# Side-chain substitutions in a minibinder against a HEAT repeat protein

A helical valine, with proline, leucine and several arginines nearby, marked the site studied on a HEAT repeat domain-containing protein from Methanomicrobiales. All structures and binding effects described here were computed and are not experimental findings.

Target sequence: MPAEPGSDQYPGPDTDPNDADARLYHFITMLDREDPSHRWKAAEALARIRDERSVEPLIHVLTDEDWRVRQKAAWALGQIGDPRALVPLRRALMHEREGVKEIILEALDEIKRAL

Starting binder, 70 residues: SESEERERLERLAEEYWREIKKNPKKRKAVEQYLRYLQSKGYRIDWSSKSIVVEELEALRLVVALLEILR

Structure prediction before any mutation:
């Protein structure tokens, strides 16, 4: 007999989440993992998803301690193409190593071309 | 001095905004960024004529964006 009052108020969205949103959230939270390989793999996945909700998290990891994470974040922002990344990318450029600089410059060009 | 920097940045913003606003996509990108800065607590107002920014730090960011897009 299923009908019971109030106890069905399970707030868990787990019972019927949008698979796309669950996947997005998974990779956004992966940007904060301790292992840098998890962080740059997350950035890579977010680039493929191309959801604008990734933009602010990806901007945050432009200052990651690991250069590969910074590089993948810049690349991902270029793939997403959101103009919110333009100033953060330009600022990151000033302090980067050569391989990351190249990716930042490409990302800036990609975003500007979409305008 | 910061007073001289503010005057320079305000002139640049006015100059750049005048041209940028003519392109609908660029105008929208700037306005989206201004709203983003507002969400971070900065005090910004704008119209078709001008962008007014209270905090010098935010003004530097706004001018940086306008310079990239001009």
């Amino acid at each position: 007999m299923p009908a019971e009052p109030g106890s069905d108020q399970y707030p868990g969205p787990d019972t019927d989440p949008n698979d796309a949103d669950a996947r997005l959230y998974h990779f956004i939270t992966m940007l904060d993992r301790e292992d840098p390989s998890h962080r740059w793999k997350a950035a890579e996945a977010l680039a493929r998803i191309r959801d604008e909700r990734s933009v602010e998290p990806l901007i945050h990891v432009l200052t990651d301690e690991d250069w590969r994470v910074r590089q993948k974040a810049a690349w991902a922002l270029g793939q997403i193409g959101d103009p919110r990344a333009l100033v953060p990318l330009r600022r990151a450029l000033m302090h980067e190593r050569e391989g990351v600089k190249e990716i930042i410059l490409e990302a800036l060009d990609e975003i500007k071309r979409a305008l | 001095s910061e007073s001289e920097e503010r005057e320079r940045l305000e002139r640049l913003a006015e100059e750049y905004w005048r041209e940028i606003k003519k392109n609908p996509k660029k105008r929208k990108a700037v306005e989206q960024y201004l709203r983003y800065l507002q969400s971070k607590g900065y005090r910004i107002d704008w119209s078709s004529k001008s962008i007014v920014v209270e905090e010098l730090e935010a003004l530097r960011l706004v001018v940086a964006l306008l310079e990239i897009l001009r």

Each step made substitutions in the running best binder, initially this starting design.

## Step 1: Lys40Phe

Binder Lys40, on helix 2, formed a salt bridge with target Glu56. As a result of Lys40Phe, predicted affinity roughly held, and the running best was unchanged. Phenylalanine found no lasting contact, suggesting that the bridge contributed little.

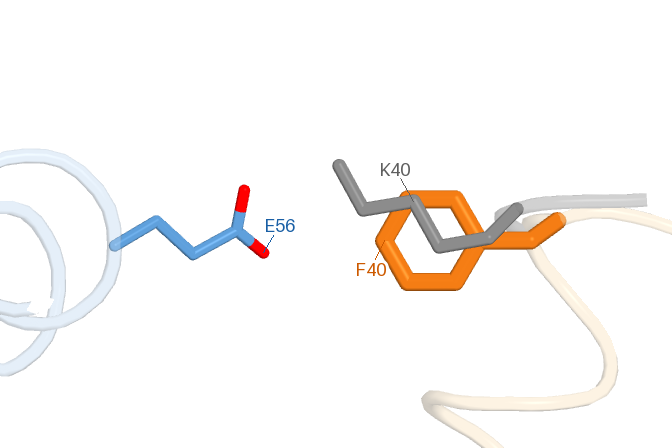
Lys40Phe beside target Glu56, with the old side chain gray, the new one orange and target residues blue. The close-ups each come from a single predicted structure, whose polar contacts are dashed; the text counts only contacts that most of the models share.

## Step 2: Leu65Val

Binder Leu65, on helix 3, rested against target Leu86 and Val87. Taken alone, Leu65Val was predicted to weaken binding greatly and was discarded. Valine only grazed Val87, and binder Tyr33 and Leu61 lost packing, probably because the shorter side chain could not fill this hydrophobic patch.

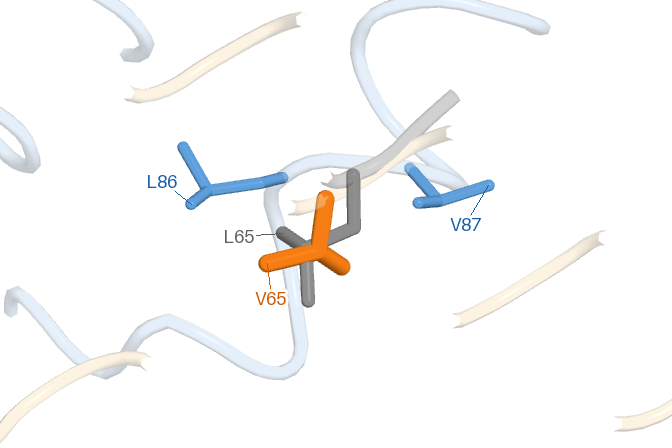
Leu65Val with target Leu86 and Val87.

## Step 3: Leu61Pro/Leu65Met

On helix 3, binder Leu61 touched target Arg91, while Leu65 covered target Leu86 and Val87. The pair was annotated as roughly neutral for predicted affinity and was not adopted. Proline merely brushed Val87, but methionine preserved both contacts, suggesting that hydrophobic reach at position 65 mattered more than packing from 61.

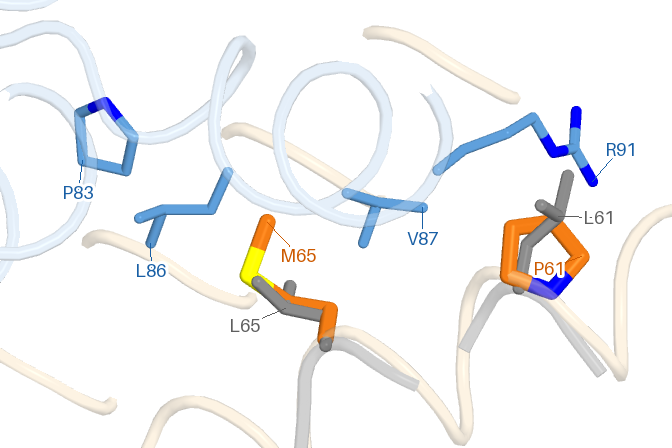
Leu61Pro/Leu65Met with target Pro83, Leu86, Val87 and Arg91.

## Step 4: Lys26Trp/Tyr33Asp

On helix 2, binder Lys26 had no stable contact, and Tyr33 lay against target Val87. With Lys26Trp/Tyr33Asp, predicted affinity fell sharply, and the variant was dropped. It could not be placed reliably on the target. A carboxylate beside the nonpolar valine may have been costly, although neither substitution was tested separately.

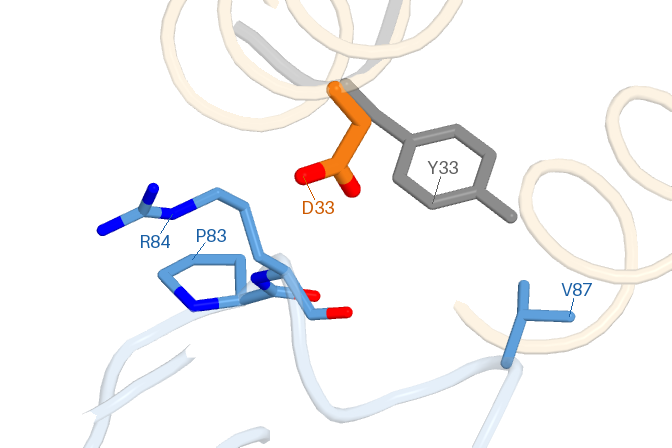
Tyr33Asp overlaid on the earlier pose, with target Pro83, Arg84 and Val87.

## Step 5: Gln32Glu/Tyr33Trp

Binder Gln32 and Tyr33, on helix 2, touched target Arg84 and Val87, respectively. The variant was expected to bind far less tightly than the running best and was rejected. Tryptophan met both residues and hydrogen-bonded to the target Pro83 backbone, but glutamate made no steady contact and binder Leu61 lost its packing against target Arg91. These losses may have outweighed the new bond.

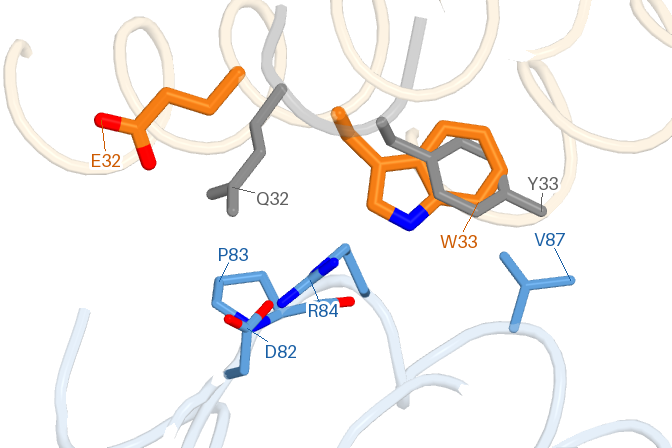
Gln32Glu/Tyr33Trp with target Asp82, Pro83, Arg84 and Val87.

## Step 6: Gln32Asp/Ile68Lys

Binder Gln32 touched target Arg84, while Ile68, on helix 3, nestled among target Leu86, Val87, Arg90 and Lys112. The computed annotation was strongly affinity-reducing, and neither substitution was kept. No dependable pose emerged. Lysine would plausibly suit a hydrophobic patch rimmed by positive charges poorly, though aspartate may also have contributed.

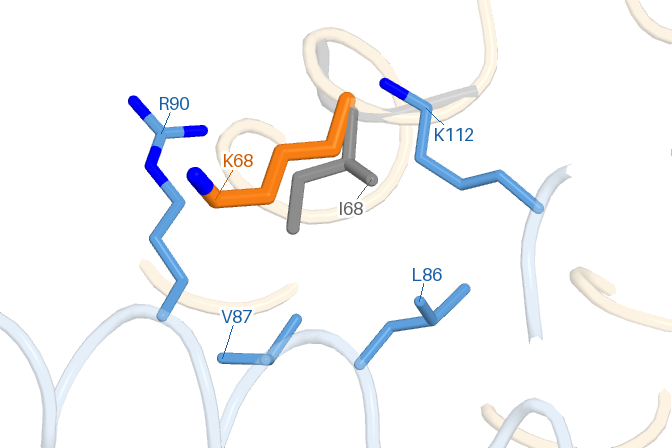
Ile68Lys overlaid on the earlier pose, with target Leu86, Val87, Arg90 and Lys112.

## Step 7: Arg18Glu/Lys25Arg

Binder Arg18, on helix 1, had no persistent contact, and Lys25, on helix 2, grazed target Leu115. As a result of Arg18Glu/Lys25Arg, predicted affinity increased, giving a new running best. Arginine settled against Leu115, perhaps helped by its broad guanidinium group, while glutamate remained unengaged, and their contributions were not separated. Binder Tyr33 shifted from target Val87 to Arg84, and binder Leu61 and Ile68 lost packing against target Arg91 and Lys112, respectively.

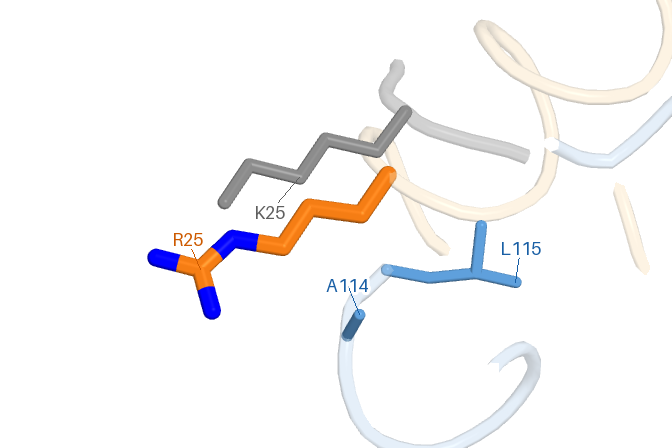
Lys25Arg with target Ala114 and Leu115.

## Step 8: Arg25Met/Lys40Arg

Binder Arg25 leaned on target Leu115, and Lys40 paired with target Glu56. The variant was modelled as binding far less tightly and was set aside. Methionine still touched Leu115, but the new arginine formed no salt bridge. Because losing that bridge had been tolerated in step 1, the contacts did not readily explain the decline.

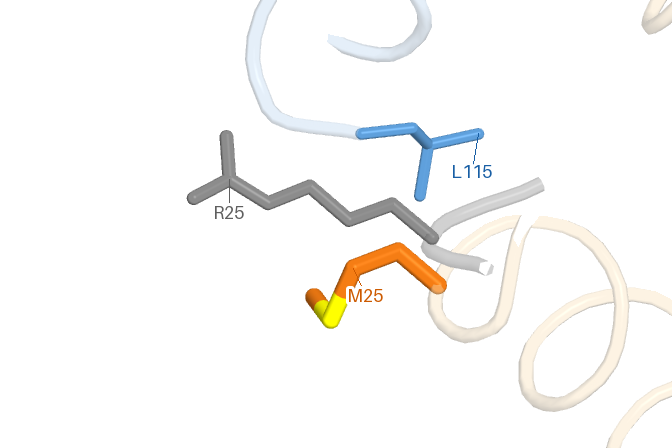
Arg25Met with target Leu115.

## Step 9: Ile20Val/Leu61Lys

Binder Ile20, on helix 1, lacked a steady contact, while Leu61 skimmed target Val87 and Arg91. The pair was predicted to be strongly affinity-reducing and was discarded. Lysine brought a positive charge close to Arg91, making repulsion a likely cause. Valine stayed off the interface but could have altered the binder's own packing.

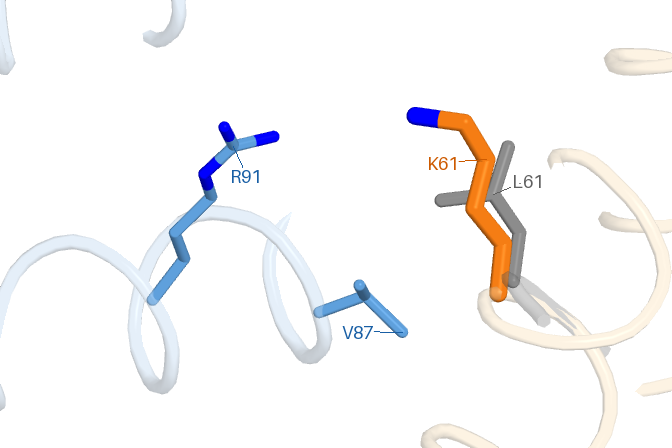
Leu61Lys with target Val87 and Arg91.

## Step 10: Leu65Phe/Leu69Gly

On helix 3, binder Leu65 contacted target Leu86 and Val87, and Leu69 also met target Leu86. With Leu65Phe/Leu69Gly, computed affinity dropped steeply, so the running best stood. Phenylalanine additionally reached target Pro83, but glycine only brushed target Leu115, and binder Ala29 and Tyr33 lost contacts. Glycine may have both removed hydrophobic surface and loosened the helix.

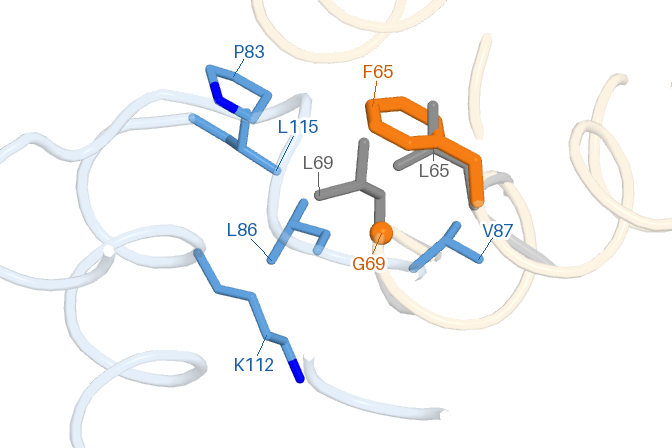
Leu65Phe/Leu69Gly with target Pro83, Leu86, Val87, Lys112 and Leu115.

## Step 11: Leu65Val/Ile68Tyr

Binder Leu65 and Ile68 shared target Leu86 and Val87, with Ile68 also reaching target Arg90. The variant was expected to bind much less tightly and was rejected. Its placement was uncertain. Valine alone had already fared badly, so the effect of the bulky tyrosine could not be judged.

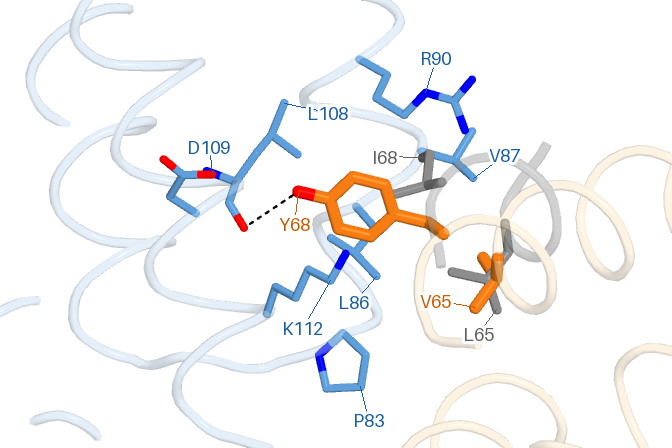
Leu65Val/Ile68Tyr with target residues including Leu86, Val87, Arg90 and Lys112.

## Step 12: Gln32Trp/Ile68Gln

Binder Gln32 now lightly touched target Asp82 and Pro83, while Ile68 lay against target Leu86, Val87 and Arg90. The prediction classed the pair as strongly affinity-reducing, and it was dropped. No reliable complex was obtained. Polar glutamine may have been a poor replacement for isoleucine, although the large tryptophan could also have interfered.

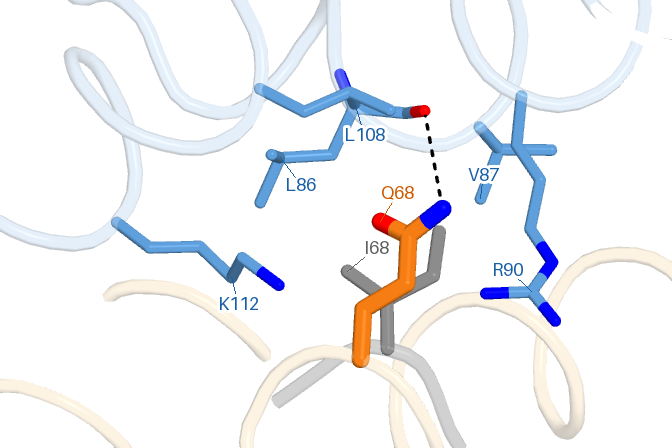
Ile68Gln with target Leu86, Val87, Arg90, Leu108 and Lys112.

## Step 13: Tyr36Trp/Ala58Gly

Binder Tyr36, on helix 2, rested on target Glu56 and Arg84, while Ala58, on helix 3, had no lasting contact. As a result of Tyr36Trp/Ala58Gly, predicted affinity rose, and both were carried forward. Tryptophan kept that packing and hydrogen-bonded to Glu56. Glycine stayed unengaged, but neighboring binder Glu57 gained a salt bridge with target Arg91. Either new interaction could have helped.

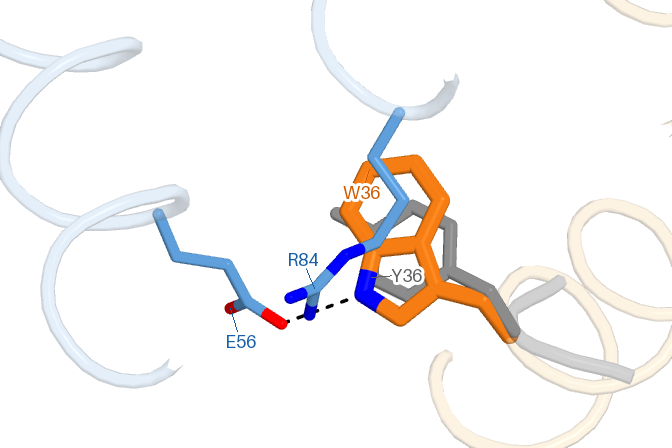
Tyr36Trp with target Glu56 and Arg84.

## Step 14: Ala64Ile

Binder Ala64, on helix 3, sat against target Val87. Taken alone, Ala64Ile was predicted to weaken binding greatly and was not kept. Isoleucine still touched Val87, and binder Tyr33 regained contact with it. The contacts offered no clear explanation, though a branched side chain may have crowded a close approach between helices.

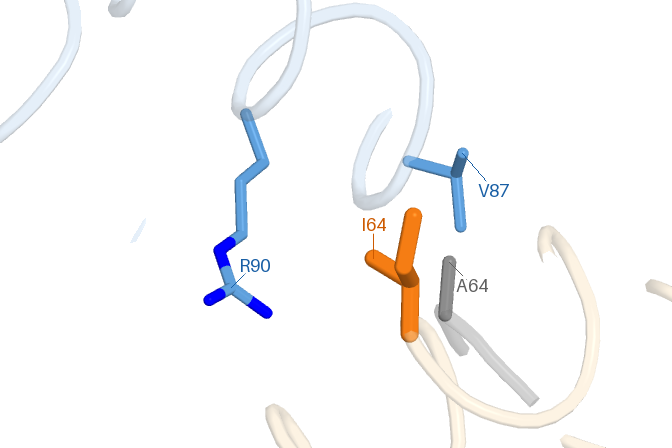
Ala64Ile with target Val87 and Arg90.

## Step 15: Arg25Ile/Trp36Tyr

Binder Arg25 lay against target Leu115 and by now hydrogen-bonded to its backbone, while Trp36 engaged target Glu56 and Arg84. The computed annotation was affinity-reducing, and the running best remained. Tyrosine preserved the packing and the Glu56 hydrogen bond, whereas isoleucine touched Leu115 without bonding to it. Loss of that backbone bond was a plausible cause.

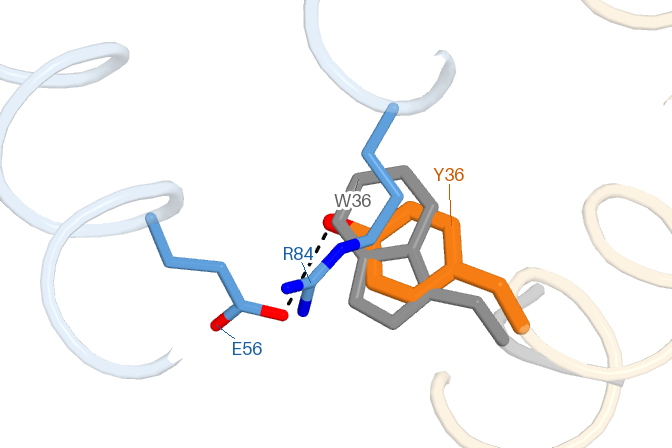
Trp36Tyr with target Glu56 and Arg84.

## Step 16: Leu65Phe

Binder Leu65 still covered target Leu86 and Val87. As a result of Leu65Phe, predicted affinity increased, and the variant became the running best. The ring kept both contacts and extended to target Pro83, apparently outweighing the packing that binder Ala29 and Leu69 lost against target Pro83 and Leu86, respectively. This pointed to Leu69Gly as the liability in step 10, although the background had since changed.

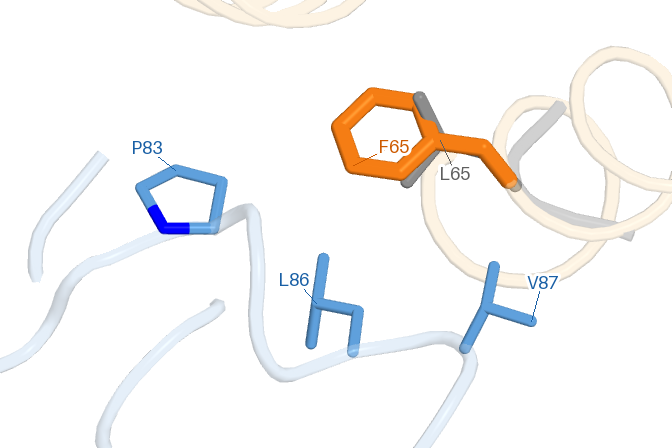
Leu65Phe with target Pro83, Leu86 and Val87.

## Final design: Arg18Glu/Lys25Arg/Tyr36Trp/Ala58Gly/Leu65Phe

The step 16 design was the best overall, with a confidently modelled interface and predicted binding far better than that of the start.

Final sequence: SESEERERLERLAEEYWEEIKKNPRKRKAVEQYLRWLQSKGYRIDWSSKSIVVEELEGLRLVVAFLEILR

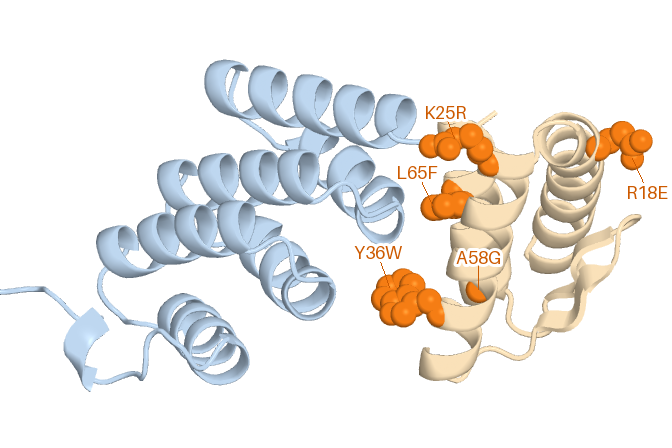
The final complex, with the target pale blue, the binder pale orange and side chains differing from the start as orange spheres.

The predictions favored a hydrophobic face on binder helix 3 over target Pro83, Leu86 and Val87, comprising a small residue at 64, an aromatic ring at 65 and a branched aliphatic side chain at 68. Around it, they favored arginine at binder position 25 to bond with the target Leu115 backbone, with binder Ala29 and Leu69 against that same leucine. Binder aromatics Tyr33 and Trp36 lay against target Arg84, the latter also donating a hydrogen bond to target Glu56. Binder Glu57 complemented target Arg91, whereas the salt bridge from binder Lys40 appeared dispensable.

Single substitutions argued most clearly against shortening binder position 65 to valine or enlarging 64 to isoleucine. With less certainty, because they came in pairs, the predictions also disfavored polar or charged residues at 68, glycine at 69, nonpolar residues at 25, acidic residues or tryptophan at 32 and 33, and a positive charge at 61 facing target Arg91.